Student: Which surface of the target does this nanobody cover? The target is the enterocin A immunity protein.

Target sequence: MIKEDLQQTVHELFNSLSKSDSTEYQEILEVLQKVYLRLQKDESVEALANRLANFIYFKAYTEKIHFTKDQDKMIQKISSIGKYAGLNGSYRADYGDKSQF

Starting binder: EVQLVESGGGVVQPGRSLRLSCAASGFTSSLYTMHWVRQAPGKGLEWIGNINSFFLTNYNPSLKSLVTISRDDSTNTLYLQMNSLRAEDTAIYYCARGRRGADPGEEPLLAIDYWGKGTLVTVSS

The two are predicted to dock like this:
Amino acid sequence: MIKEDLQQTVHELFNSLSKSDSTEYQEILEVLQKVYLRLQKDESVEALANRLANFIYFKAYTEKIHFTKDQDKMIQKISSIGKYAGLNGSYRADYGDKSQF
Amino acid sequence: EVQLVESGGGVVQPGRSLRLSCAASGFTSSLYTMHWVRQAPGKGLEWIGNINSFFLTNYNPSLKSLVTISRDDSTNTLYLQMNSLRAEDTAIYYCARGRRGADPGEEPLLAIDYWGKGTLVTVSS
């Protein structure tokens, strides 16, 4: 249920961002694809959602990336799934590092 | 420069299997839906199927039991496995790149923005 909800939201966000020809979303698209594939493995869904949401917000803030209202809703849903990650929800300097995925 | 290079074509006997490869370069192929399309002599283009960035596949219903599409993102390679080949499977086989953000319900051939040069498969005794 939660895993399937995250998978669906990640897929929808990927498709929505892909409609733009801009390169500004390329790193976010790469991370979304990696997260989707990792969700097929035995991994903590909440921790992965937390790291994904933090990555997206950090990249958007530092690179001035803008999202539509619908895209913001999808990111907020990912963030809400990740809220149970506890200490992993803390801000960290490596949040924008795609290699964690 | 975007490049799609098909290989693995040739002459094969009826009833046999064949695997075609497509090497992609000049773009981040893992972020694209990739397609296989074929054209038999004197015929129009026939869409075979596709595979998206999440490894989800769709197939032409008339070919679904005979083909499998896969991808290896670590080598930027797309594959087409064909089984139980028949003479009517003789065609030029094209690897193709799907336009970013194409609607899943969209006509597949209209969703393609780049084509490979093709590889010829001849099914003959």

Tutor: A mostly helical patch, where the target's F14, L29, Y36 and L37 lie among polar residues such as H11, E30 and Q33, beside a loop carrying K19 and S20. Numbering is sequential along each chain, without an antibody scheme. All structures and outcomes here are computed, not measured.

Student: Does the binder attach better after F54V in CDR2?

Tutor: No, it is predicted to attach far less well. The binder's F54 rests against the target's H11, F14, Q33 and Y36, while the mutant cannot be placed reliably. Valine is probably too short to span that patch.

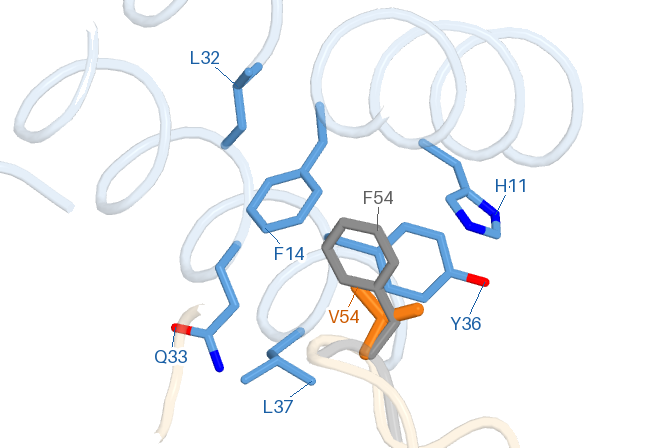
F54V laid onto the earlier pose, with the old side chain gray, the new one orange, and target residues including F14 and Y36 blue. Only one of the repeated predictions is pictured each time, with dashes for its possible hydrogen bonds; the text follows the consensus of the predictions, so the two can differ.

Student: What would you anticipate from S30D in CDR1?

Tutor: A decline in predicted binding. The binder's S30 only grazes target Q33, and with aspartate the pose becomes uncertain. The new negative charge may be unwelcome near the target's E30.

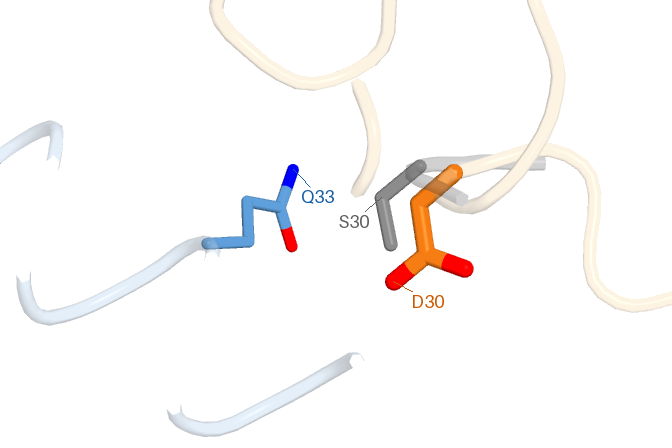
S30D beside target Q33.

Student: What happens to affinity with S53A in CDR2 plus G101W in CDR3?

Tutor: Predicted affinity rises, making this the running best. Alanine keeps serine's packing against target F14 and its backbone hydrogen bond to Q33, though it stops packing against Q33. Tryptophan lies against the target's N15, S18 and K19, which glycine hardly reaches, and binder R100 gains a hydrogen bond to the S18 backbone. The added surface plausibly helps, but neither mutation is tested alone.

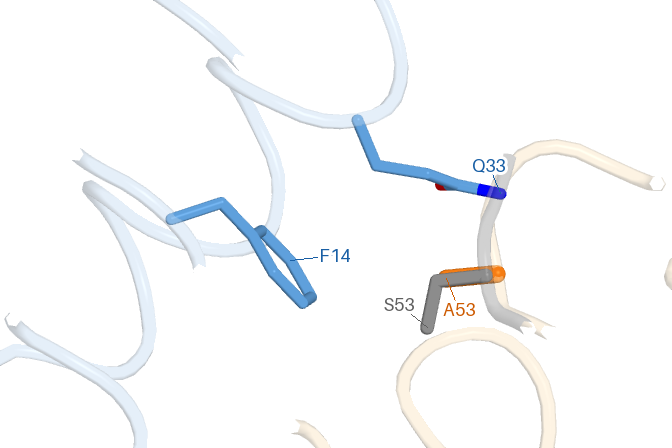
S53A with target F14 and Q33.

Student: True or false: R100T in CDR3 would outperform the running best.

Tutor: False, it is predicted to fall far behind. Arginine hydrogen-bonds to the target backbone at S18 and S20 and leans on S18 and L29. Threonine probably lacks the reach, and no dependable pose emerges.

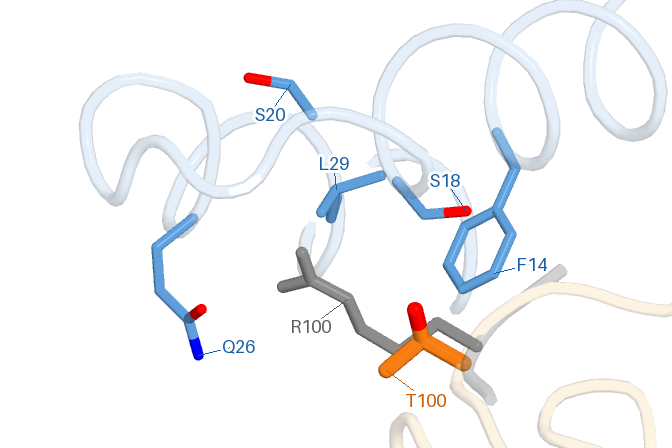
R100T near target S18, S20 and L29.

Student: Does pairing L31T in CDR1 with F54Y improve attachment?

Tutor: No, modelled attachment is much poorer, with no trustworthy pose. Binder L31 normally sits against the target's F14, L29 and E30, and F54 also meets F14. Both mutations add a hydroxyl to a hydrophobic contact, but this pair cannot separate their effects.

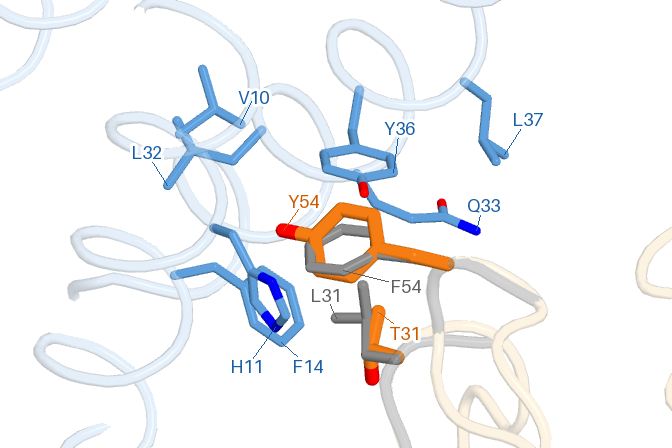
L31T and F54Y laid onto the earlier pose, near target H11, F14, Q33 and Y36.

Student: What would you expect from F54Y alone?

Tutor: A steep predicted decline, so this mutation is damaging even without L31T. Phenylalanine's fit against target H11, F14, Q33 and Y36 gives way to an uncertain pose. The site may have neither room nor a partner for the hydroxyl.

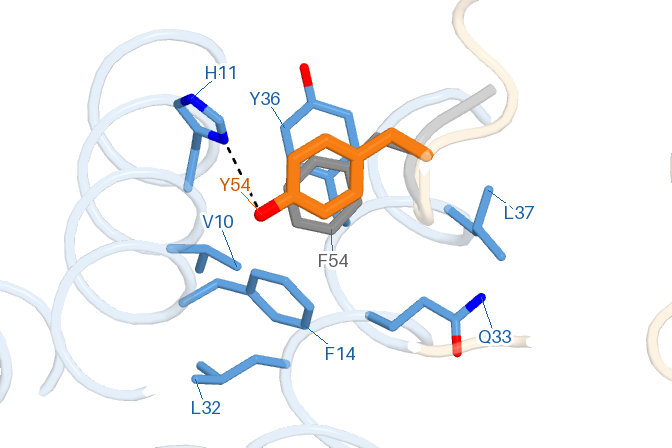
F54Y among target V10, H11, F14, Q33 and Y36.

Student: How does affinity respond to A53N?

Tutor: Computed affinity falls sharply. Alanine sits against target F14 with its backbone bonded to Q33, whereas the mutant has no convincing placement. A larger, polar amide seems to suit this close approach poorly.

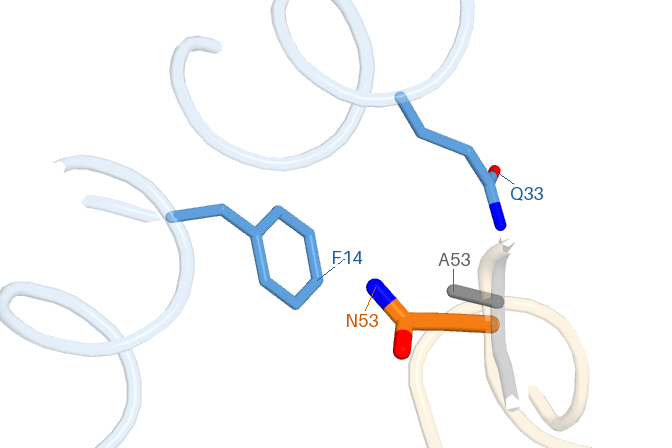
A53N beside target F14 and Q33.

Student: True or false: S30H would beat the running best.

Tutor: True in the predictions, and it carries forward. Serine brushes target Q33, histidine brushes both E30 and Q33, and binder T28 loses its hydrogen bond to target Q26. These contacts do not readily explain the gain.

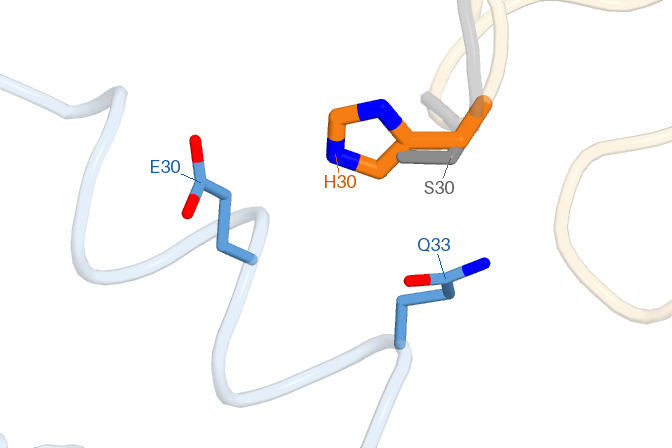
S30H with target E30 and Q33.

Student: Does the binder hold on better with L56K in CDR2 and R100K?

Tutor: No, predicted binding is about as before, so the running best stays. Position 56 goes from skimming target H11 and Y36 to skimming only Y36. K100 lacks arginine's hydrogen bonds to the target backbone but packs against F14 and S18. Given the threonine result, length or positive charge may matter more than those bonds, although the two mutations could offset each other.

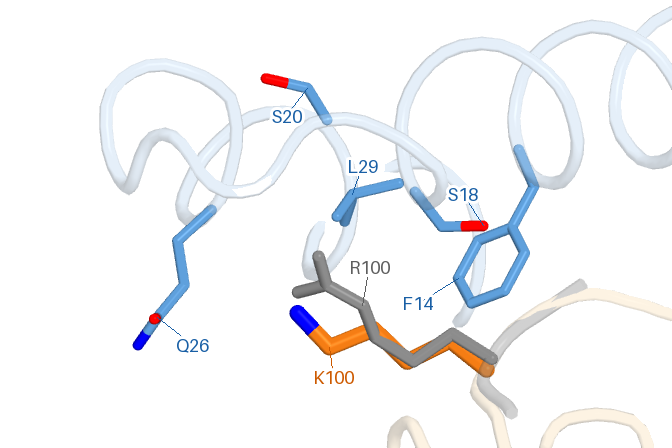
R100K near target F14, S18 and S20.

Student: What outcome would you anticipate for H30G?

Tutor: Weaker predicted binding. Glycine trades histidine's light contacts for a backbone hydrogen bond to target Q33. Elsewhere, binder L31 loses contact with target L29, framework D73 loses its hydrogen bond to Q33, and CDR3's D103 loses its salt bridge to target K19. A more flexible loop may shift how the binder sits.

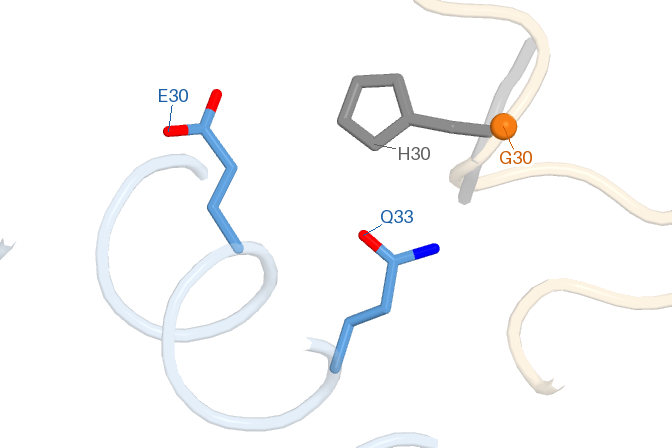
H30G beside target E30 and Q33.

Student: What does L56E do to affinity?

Tutor: Predicted affinity holds roughly steady, and the mutation is not kept. Glutamate hydrogen-bonds to target H11 and Y36, which leucine scarcely touches. Those bonds may only repay the cost of displacing water.

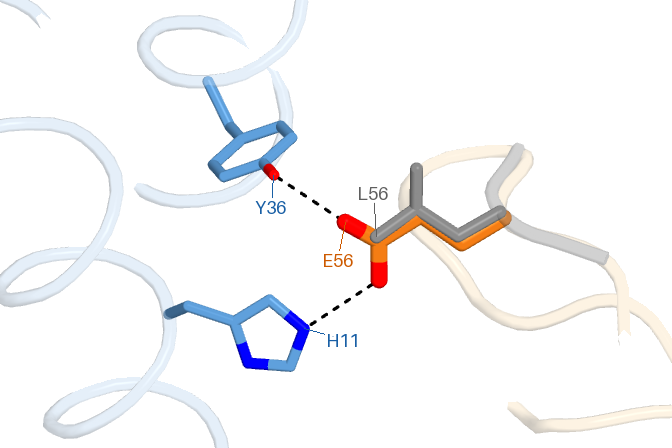
L56E with target H11 and Y36.

Student: True or false: L31Y would bind better than the running best.

Tutor: False, it is expected to bind far worse. Leucine nestles among the target's F14, L29, E30 and Q33, while tyrosine leaves the pose unresolved. Its rigid ring is probably too bulky there.

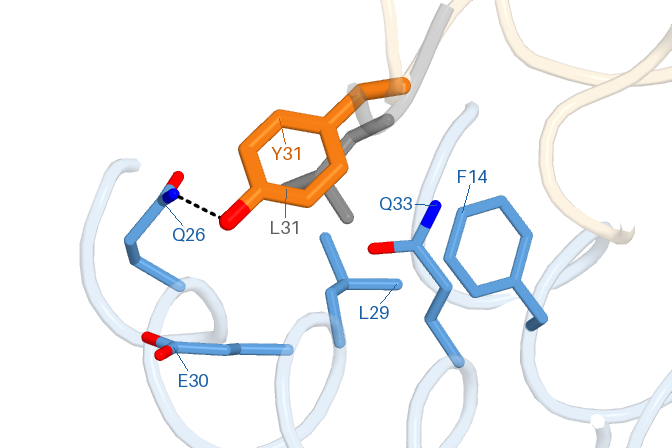
L31Y among target F14, L29, E30 and Q33.

Student: Is attachment better after F55L in CDR2?

Tutor: Yes, predicted attachment improves, and this becomes the running best. Both side chains pack against target L37, so the contacts leave the difference unexplained. Leucine may simply fit that hydrophobic neighbor more comfortably.

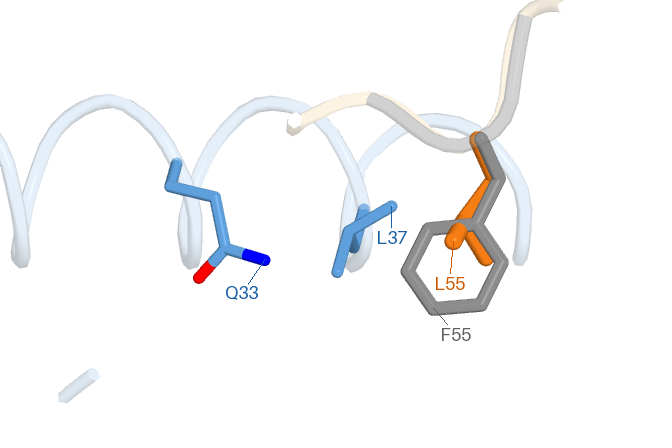
F55L beside target L37.

Student: What would you expect if that leucine changes again, in L55N?

Tutor: A large decline in modelled binding. Asparagine still meets target L37, while binder T28 regains its bond to target Q26 and R100 rests on target L29. The likely cost is putting a polar amide against a hydrocarbon side chain that cannot hydrogen-bond to it.

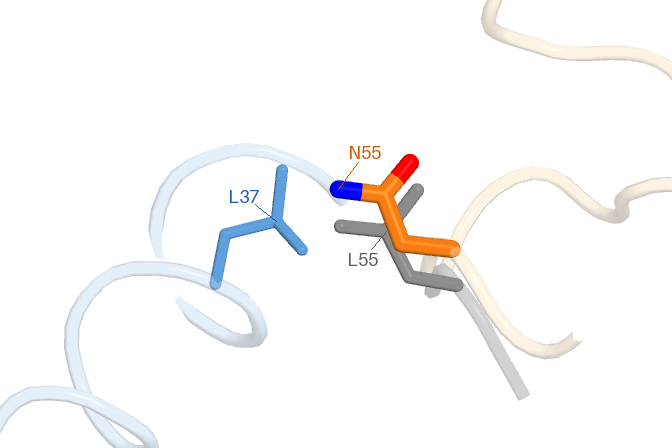
L55N beside target L37.

Student: What happens to affinity when H30S joins A102L in CDR3?

Tutor: Predicted affinity drops steeply. Serine replaces histidine's glancing contacts with a backbone bond to target Q33. Position 102, previously just grazing target N15, bonds to it through the backbone and packs against H11. However, binder L31 loses target L29, and D73 loses its bond to Q33. Those losses echo H30G, but the blame cannot be assigned to one mutation.

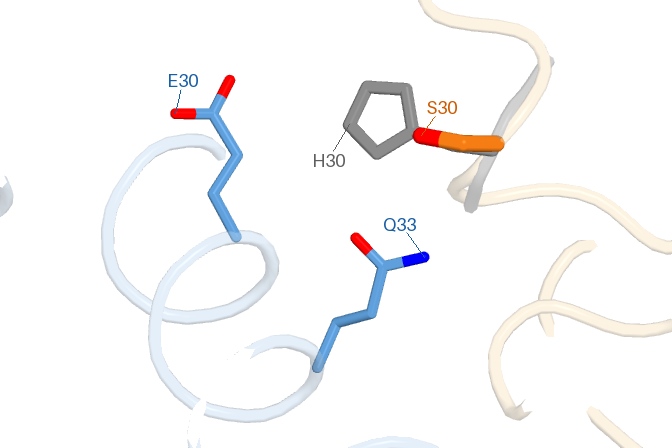
H30S with target E30 and Q33.

Student: True or false: T28V in CDR1 together with A53W would outperform the running best.

Tutor: False, the predictions put it far below. Position 28 stays in faint contact with target Q26 and E30. Tryptophan keeps the backbone bond to Q33 and spreads over H11, F14, Q33 and Y36. Binder H30 gains bonds to Q33 and R100 reaches target L29, but binder F54 loses F14 and Q33, and D73 loses its bond. Tryptophan seems to compete for F54's site, though its effect is not isolated.

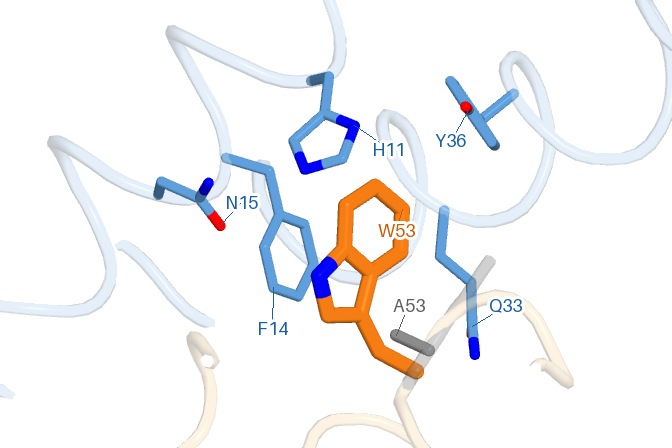
A53W among target H11, F14, Q33 and Y36.

Student: Which design ranks highest overall?

Tutor: The one carrying S30H, S53A, F55L and G101W. It is predicted to bind far better than the start, with moderate confidence in its interface.

Final binder: EVQLVESGGGVVQPGRSLRLSCAASGFTSHLYTMHWVRQAPGKGLEWIGNINAFLLTNYNPSLKSLVTISRDDSTNTLYLQMNSLRAEDTAIYYCARGRRWADPGEEPLLAIDYWGKGTLVTVSS

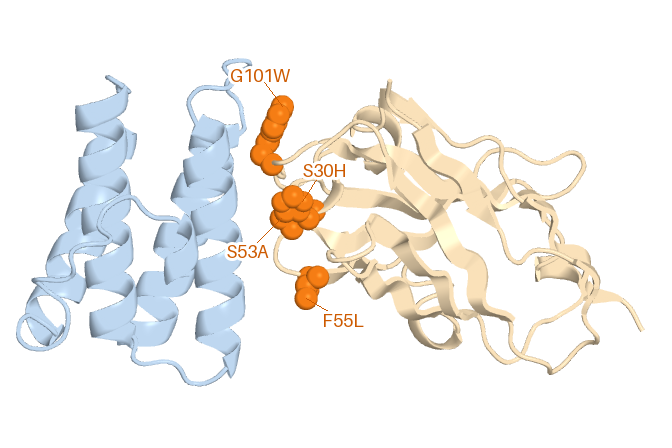
The final complex, with the target pale blue, the binder pale orange, and side chains that differ from the start as orange spheres.

Student: What does this target want from a binder?

Tutor: The predictions favor closely fitted hydrophobic side chains around the target's F14 and Q33: leucine at binder position 31, a small residue such as alanine at 53, and phenylalanine at 54. Next to them, leucine at 55 suits target L37. Target Q33 takes hydrogen bonds from the binder's D73 and the backbone at 53, and histidine is the best residue tried at 30.

In CDR3, the favored design lays W101 across target N15, S18 and K19, has a long, positive side chain at 100, and pairs D103 with K19. Binder position 56 appears tolerant.

The predictions argue against shrinking 54 or giving it a hydroxyl, adding bulk at 31 or 53, or placing a polar amide at 55, threonine at 100, or aspartate or glycine at 30. Extra contacts alone do not ensure better predicted binding, especially when they displace existing ones.